Interviewer: What stands out on this target's surface?

Designer: A tryptophan on one of its helices, which the starting binder meets with several side chains from its second helix. The target is a DUF4124 domain-containing protein from Arenimonas, and the binder is an 81-residue minibinder. Everything here is computed: each verdict rests on a structure prediction model's score for the interface, and no experiment has confirmed any of it. Whether any of these designs really binds is unknown.

Interviewer: Give me both sequences before we name positions.

Designer: Here they are.

Target: MRADAKESAMPLSRLVLLALLLAPAAQAESLYKCTGEKGAVSIQSEPCPKGMTQVWKRDTAPDPGPTPEQQAAQAAAAEAEAARAAEAARLANLERLAERLEREEQARRAATAAPAERPPTKSECTLAHEFQEATGGMPWLELTQTQRERIRSWVIRTCRDPDGPVSDATGT

Starting binder, the first template: QSKLYYYKIYFFLKEFRDFAKKKNISGKTIAKLMLQILKDVFGISEELAEKIVEIMKKNPDAKEMPDEAVELLEEEFKKNQ

The tryptophan is the target's Trp154. In the starting model, the binder's Leu33, Gln36, Ile37 and Asp40 all meet it. Binder helix 1 lays Phe12, Phe16 and Phe19 along a greasy strip around the target's Leu127 and Phe131. Charged pairs ring this core: binder Lys23 with target Glu130, Lys32 with Glu124, Lys39 with Glu117, and Asp40 with Arg157.

Interviewer: Take the first mutant, Gln36His + Lys39Leu + Val41Pro + Ser45Ala, with three changes in helix 2 and one in the loop after it. What happens?

Designer: It is predicted to diminish binding severely, so the template stays. The model no longer settles on a placement for the binder. Before the change, Gln36 hydrogen-bonds to the target's Glu117 and Trp154, Lys39 pairs with Glu117, and Val41 rests on Arg150 and Ile151 while its backbone bonds to Arg150. Ser45 has no steady contact. Proline tends to break helices, which may be part of the trouble, but the four mutations can't be separated.

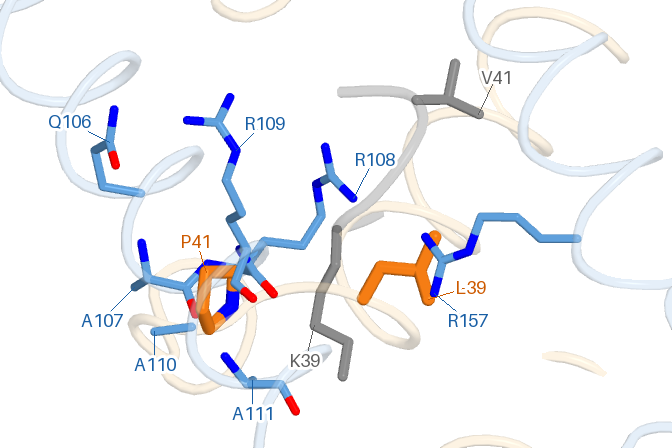
Val41Pro and Lys39Leu near the target's Arg157 and the stretch from Gln106 to Ala111, with the old side chain in gray, the new one in orange and the target's residues in blue. Each close-up shows one of several predicted models, with close polar atoms joined by dashes; only those that persist from model to model count as bonds in the text.

Interviewer: Next is Phe19Tyr + Lys23Leu + Lys32Arg + Lys39Tyr, on helices 1 and 2.

Designer: This mutant is expected to hurt affinity badly, and the template is kept. Again no reliable placement emerges. In the template, Phe19 covers the target's Leu127, Glu130, Phe131 and Ala134, while the three lysines face Glu130, Glu124 and Glu117. Lys32Arg keeps its positive charge, but Lys23Leu and Lys39Tyr give theirs up opposite acidic residues. That is a plausible cause, though not an isolated one.

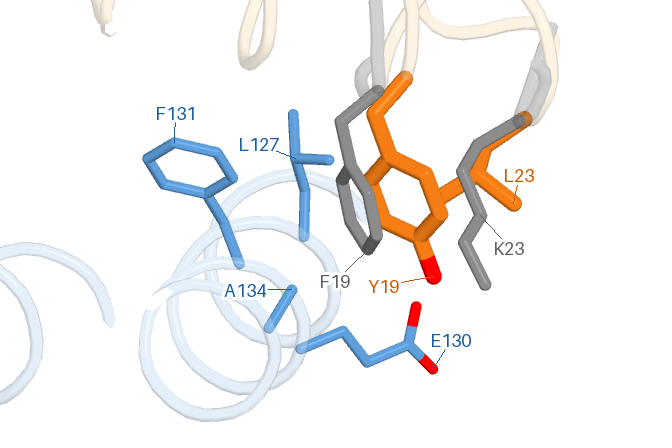
Phe19Tyr and Lys23Leu beside the target's Leu127, Glu130, Phe131 and Ala134.

Interviewer: And Phe16Pro + Phe19Tyr + Val41Ile + Glu76Pro?

Designer: A large drop in affinity is predicted, and the template doesn't change. The binder loses its defined position on the target. Phe16 sits in helix 1 against the target's Leu127 and Phe131, so Phe16Pro removes an aromatic ring there and puts a helix breaker in its place. Glu76, in helix 4, has no steady contact, but it too becomes proline. Helix damage is a reasonable suspicion; the blame can't be divided further.

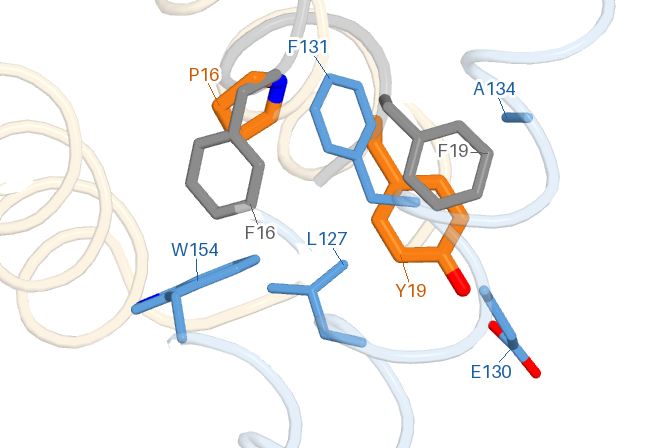
Phe19Tyr and Phe16Pro beside the target's Leu127, Glu130, Phe131, Ala134 and Trp154.

Interviewer: Now a single mutation, Tyr10Phe, in helix 1.

Designer: It is expected to enhance affinity, and it becomes the new template. Yet neither Tyr10 nor Phe10 has a steady contact with the target. The mutation removes one hydroxyl group, and the binder's predicted position shifts somewhat. The contacts don't explain the gain.

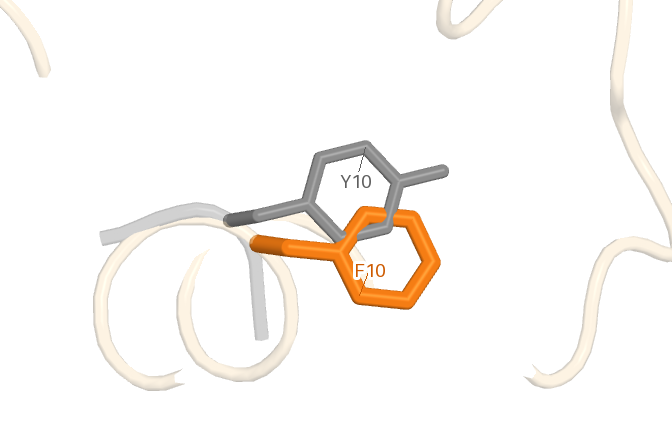
Tyr10Phe, with no target residue close enough to be drawn.

Interviewer: With Phe10 in place, what does Phe19Leu do by itself?

Designer: It is predicted to reduce affinity, so Phe19 stays. Leu19 still reaches the target's Leu127, Glu130 and Phe131 but loses Ala134, and the binder adopts a different pose. Leucine is smaller and lacks the aromatic ring, so it probably fills this greasy strip less well.

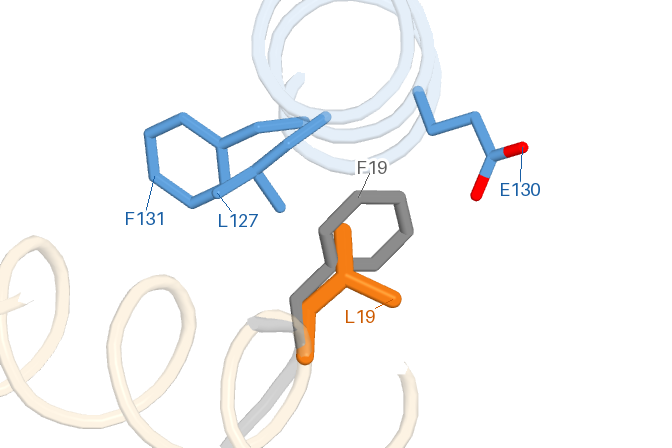
Phe19Leu beside the target's Leu127, Glu130 and Phe131.

Interviewer: Tyr7Phe is another hydroxyl removal in helix 1. Does it matter?

Designer: Hardly: predicted binding stays about level, and the mutation isn't carried forward. Residue 7 has no steady target contact before or after, although the pose moves a little. That fits a side chain with no direct role at the interface.

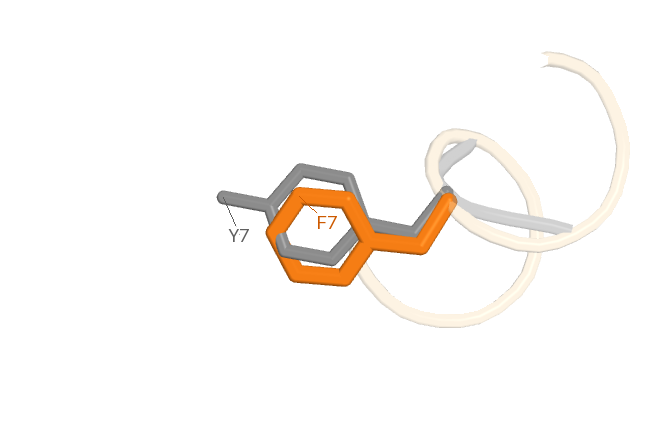
Tyr7Phe, with no target residue close enough to be drawn.

Interviewer: Then Phe19Leu + Asn24Gly + Ile25Gln + Glu54Lys, which spans helix 1, the loop after it and helix 3.

Designer: That combination is expected to hurt affinity greatly, and the template holds. Leu19 loses Ala134 again, while Gln25 keeps Ile25's contact with the target's Leu127. Residues 24 and 54 have no steady contact either way. Elsewhere, binder Glu15 loses Phe131 and its hydrogen bond to Trp140, and Lys8 moves from Glu142 to Leu141. Phe12 picks up Thr135. Phe19Leu is already predicted to hurt alone; what the other three add can't be assigned.

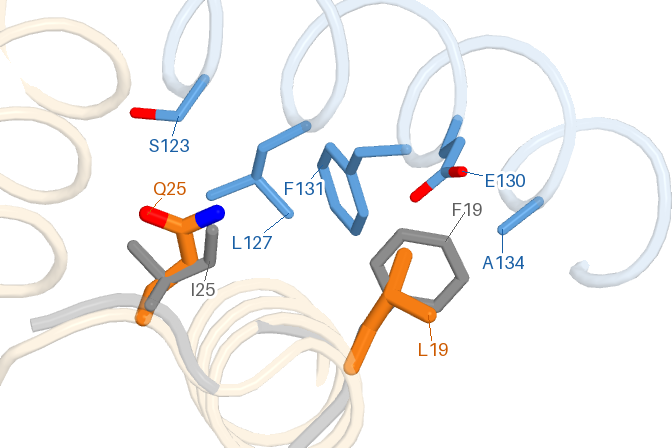
Phe19Leu and Ile25Gln beside the target's Ser123, Leu127, Glu130, Phe131 and Ala134.

Interviewer: What about Leu4Ile + Phe11Ile + Ile25Lys + Val41Ile?

Designer: This one is predicted to boost binding, and all four mutations enter the template. Lys25 keeps the contact with the target's Leu127 and adds a hydrogen bond to Ser123. Ile41 keeps Val41's contacts with Arg150 and Ile151, along with the backbone bond to Arg150, and also reaches Trp154. Positions 4 and 11 only graze the target. Nearby, binder Ser26 and Thr29 now hydrogen-bond to Asp168, and Leu33 gains Leu127, though Thr29 leaves Glu124. The extra polar and greasy contacts likely help, but no single mutation earns the credit.

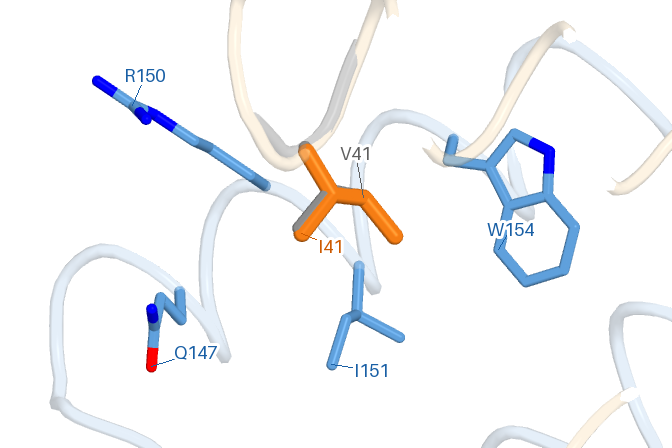
Val41Ile beside the target's Gln147, Arg150, Ile151 and Trp154.

Interviewer: On that template, try Ile11Glu + Phe12Tyr + Leu33Phe + Asn80His.

Designer: Binding is predicted to fall sharply, so none of these is kept. Oddly, many contacts survive or grow: Tyr12 adds the target's Thr135, Phe33 adds Ala128, and His80 grazes Arg100. But binder Glu15 loses its hydrogen bond to Trp140, and Lys32 trades Glu124 for a spot near the like-charged Arg118. Those losses may contribute, yet the contacts don't fully account for so large a drop.

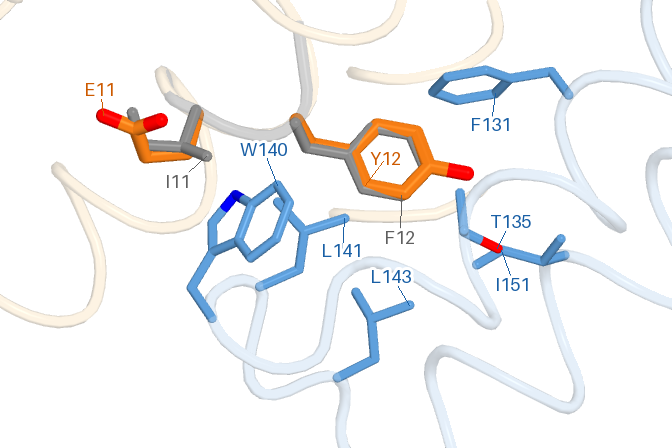
Phe12Tyr and Ile11Glu beside the target's Phe131, Thr135, Trp140, Leu141, Leu143 and Ile151.

Interviewer: Phe12Ile + Leu33Ile + Gln36Phe + Phe42Ile changes four side chains on the target-facing helices. The result?

Designer: It is expected to diminish affinity heavily, and the template remains. The model can't place this binder with confidence. Phe12 had covered the target's Phe131, Leu141, Leu143 and Ile151, Leu33 had covered Glu124, Leu127 and Trp154, and Phe42 only brushed Gln147. Gln36 had hydrogen-bonded to Trp154 and Thr158, which phenylalanine's side chain cannot do. That loss may matter, but it comes with three others.

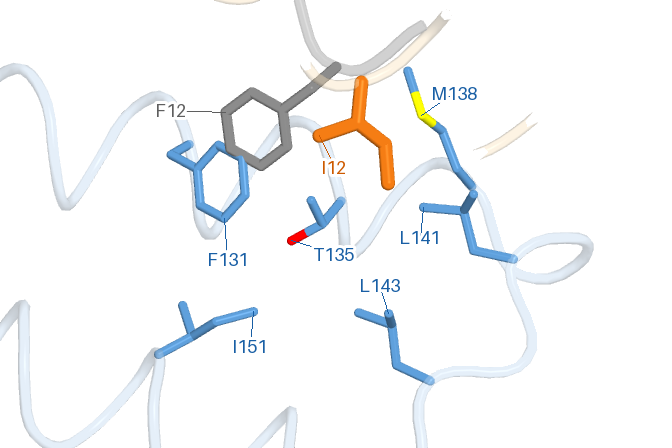
Phe12Ile beside the target's Phe131, Thr135, Met138, Leu141, Leu143 and Ile151.

Interviewer: Asp18Arg reverses a charge in helix 1.

Designer: No real change in affinity is expected, and Asp18 stays. Neither side chain has a steady target contact, which probably explains the indifference. Around it, binder Lys32 gains a hydrogen bond to the backbone of Arg118 and Asp40 touches Trp154, without a clear predicted benefit.

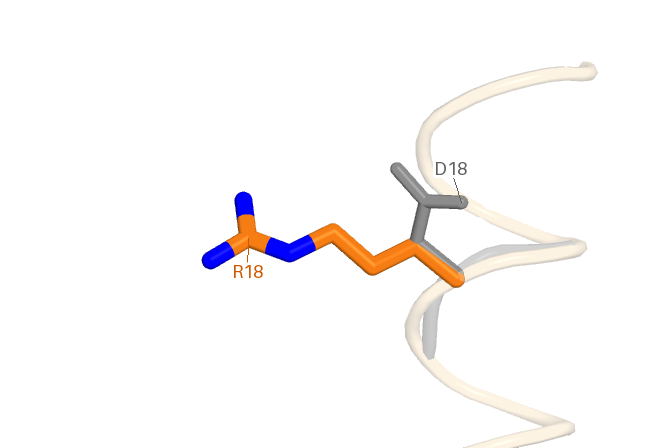
Asp18Arg, with no target residue close enough to be drawn.

Interviewer: Phe16Lys, alone?

Designer: It is predicted to hurt binding severely, and Phe16 is retained. The confident placement disappears. Phe16 rests on the target's Leu127 and Phe131, two greasy residues, and lysine brings a positive charge to that spot. The mismatch is the likely reason, and here no other mutation shares the blame.

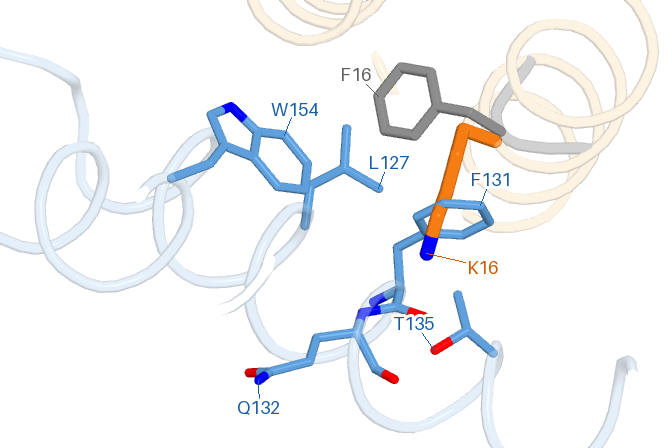
Phe16Lys beside the target's Leu127, Phe131, Gln132, Thr135 and Trp154.

Interviewer: Glu15Met makes a charged helix 1 residue greasy. Does that suit the site?

Designer: Less well, by the prediction: affinity is expected to drop, and Glu15 stays. Met15 keeps the target's Phe131, Met138 and Trp140 and even adds Leu141, while binder Phe12 gains Thr135. What goes is Glu15's hydrogen bond to Trp140, which methionine's side chain can't replace. That loss apparently outweighs the added greasy contact.

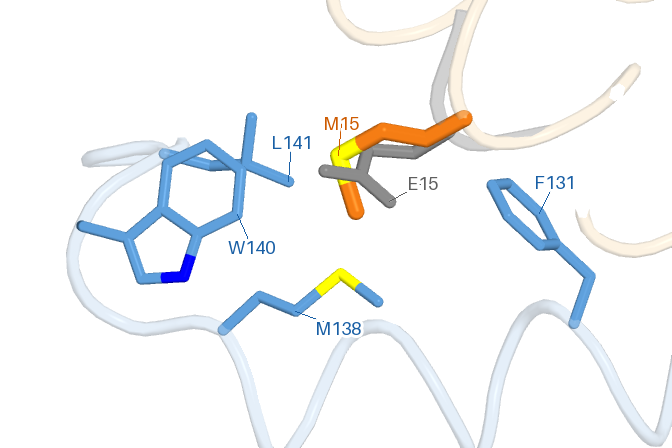
Glu15Met beside the target's Phe131, Met138, Trp140 and Leu141.

Interviewer: Phe19Leu + Asn24Arg + Leu33Asn + Gln36Phe?

Designer: A large loss of binding is predicted, and the template stands. No dependable pose remains. Asn24's backbone had bonded to the target's Thr170, Leu33 had covered Leu127 and Trp154, and Gln36 had bonded to Trp154 and Thr158. Leu33Asn puts a polar group against greasy surface, a likely handicap, but Phe19Leu and the others change too.

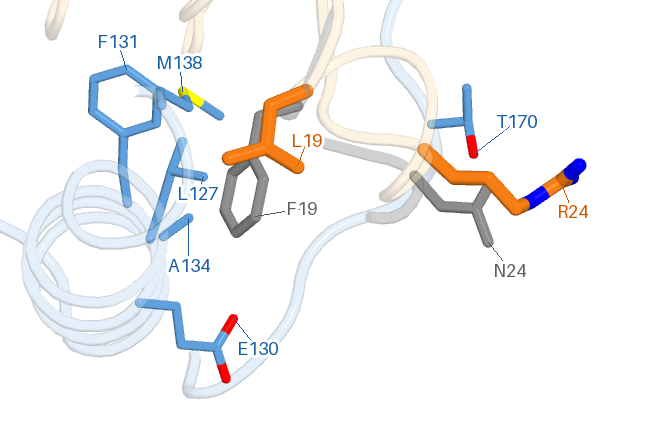
Phe19Leu and Asn24Arg beside the target's Leu127, Glu130, Phe131, Ala134, Met138 and Thr170.

Interviewer: Ile11Gly strips a side chain from helix 1.

Designer: Predicted affinity is essentially unchanged, and Ile11 is kept. Ile11 only skims the target's Trp140 and Leu141; Gly11 still skims Leu141. With so little contact to lose, a flat result is unsurprising.

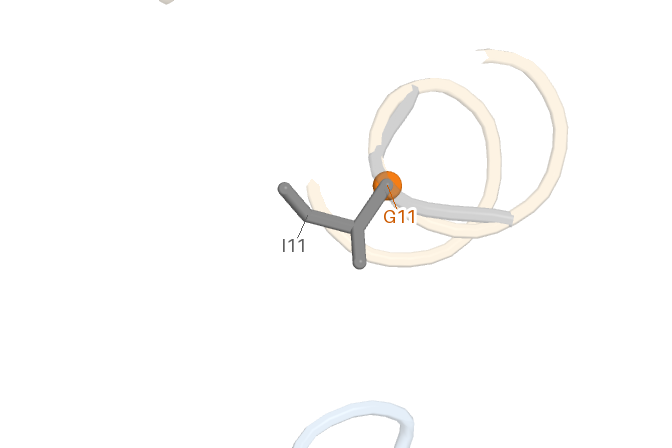
Ile11Gly, with no target residue close enough to be drawn.

Interviewer: Now Lys8Met + Phe12Tyr + Glu15Gln + Ser26Lys.

Designer: This mutant is expected to reduce affinity drastically, so the template is unchanged. The predicted placement falls apart. Lys8 had hydrogen-bonded to the backbone of the target's Glu142, Glu15 to Trp140, and Ser26 to Asp168. Methionine's side chain cannot make Lys8's bond, which may be one cause among the four.

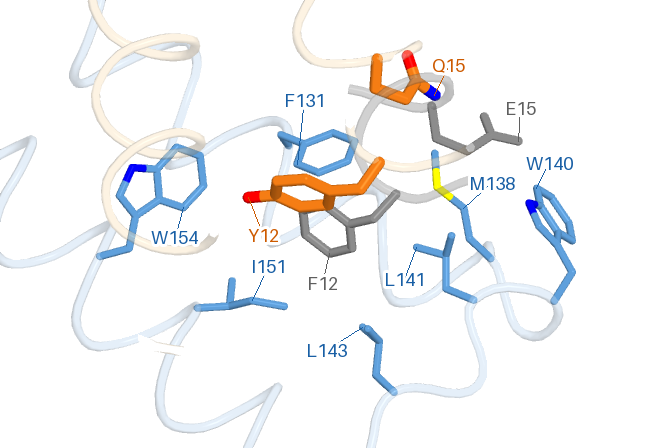
Phe12Tyr and Glu15Gln beside the target's Phe131, Met138, Trp140, Leu141, Leu143, Ile151 and Trp154.

Interviewer: Does Tyr7Phe behave differently on the newer template?

Designer: No, binding is again predicted to hold about steady, and Tyr7 remains. The residue still has no steady target contact in either form, consistent with its first test.

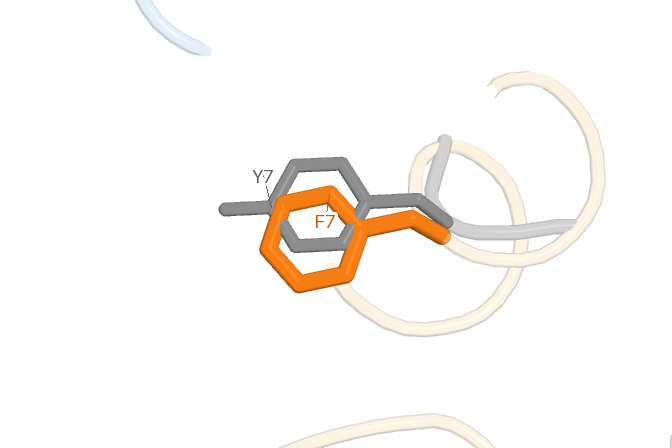
Tyr7Phe, with no target residue close enough to be drawn.

Interviewer: And Ile41Tyr, in helix 2?

Designer: It is predicted to diminish binding severely, and Ile41 stays. The binder no longer has a confident position. Ile41 sits against the target's Arg150, Ile151 and Trp154, with its backbone bonded to Arg150. Tyrosine is bulkier and carries a hydroxyl, so it probably fits poorly where valine and isoleucine are accommodated.

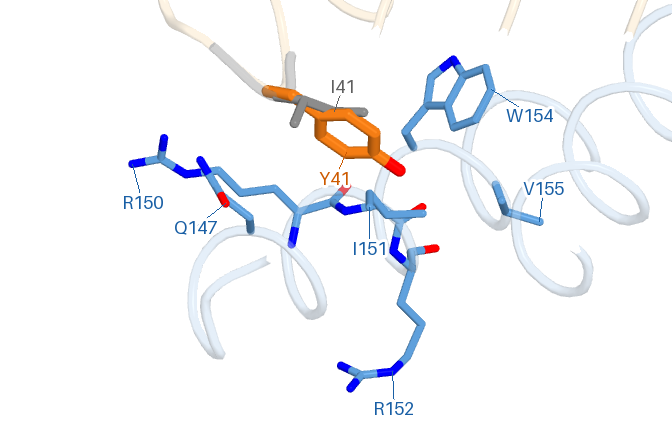
Ile41Tyr beside the target's Gln147, Arg150, Ile151, Arg152, Trp154 and Val155.

Interviewer: So which design ends up best?

Designer: The template carrying Leu4Ile, Tyr10Phe, Phe11Ile, Ile25Lys and Val41Ile. It is predicted to bind better than the starting design, with a confident interface.

Best design: QSKIYYYKIFIFLKEFRDFAKKKNKSGKTIAKLMLQILKDIFGISEELAEKIVEIMKKNPDAKEMPDEAVELLEEEFKKNQ

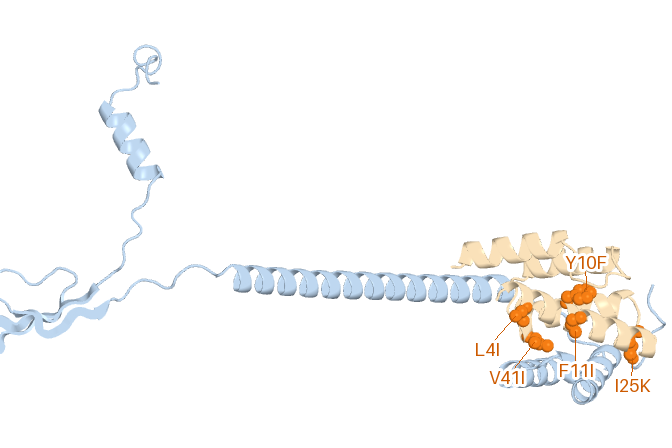
The whole final complex, with the target in pale blue, the binder in pale orange and the side chains that differ from the start as orange spheres.

Interviewer: What does this target want from a binder?

Designer: The predictions favor an aromatic, greasy face on helix 1 against the target's Leu127 and Phe131. Phe16 and Phe19 have the clearest support, since Phe16Lys and Phe19Leu are each expected to hurt alone. Phe12 looks similar, but its replacements were only tried in groups.

Beside that face, position 15 needs to hydrogen-bond to Trp140; greasy contact alone doesn't compensate. On helix 2, position 41 favors a compact, branched greasy side chain near Ile151 and Trp154, not tyrosine. Leu33 and Gln36 also serve Trp154, one by greasy contact and the other by hydrogen bonding, though their replacements never appeared alone.

Around the rim, keep charges opposite their partners: Lys23 by Glu130, Lys32 by Glu124, Asp40 by Arg157. Lys8 by Glu142 and Lys25 by Ser123 add hydrogen bonds. This advice is more tentative, because none of these five was tested in isolation.

Avoid a charge at position 16, and be wary of proline within the helices, which appeared only in groups that fared badly. Positions 7 and 18 look tolerant of the changes tried. Position 10 is a reminder that a residue without target contact can still shift the prediction, for reasons the contacts don't reveal.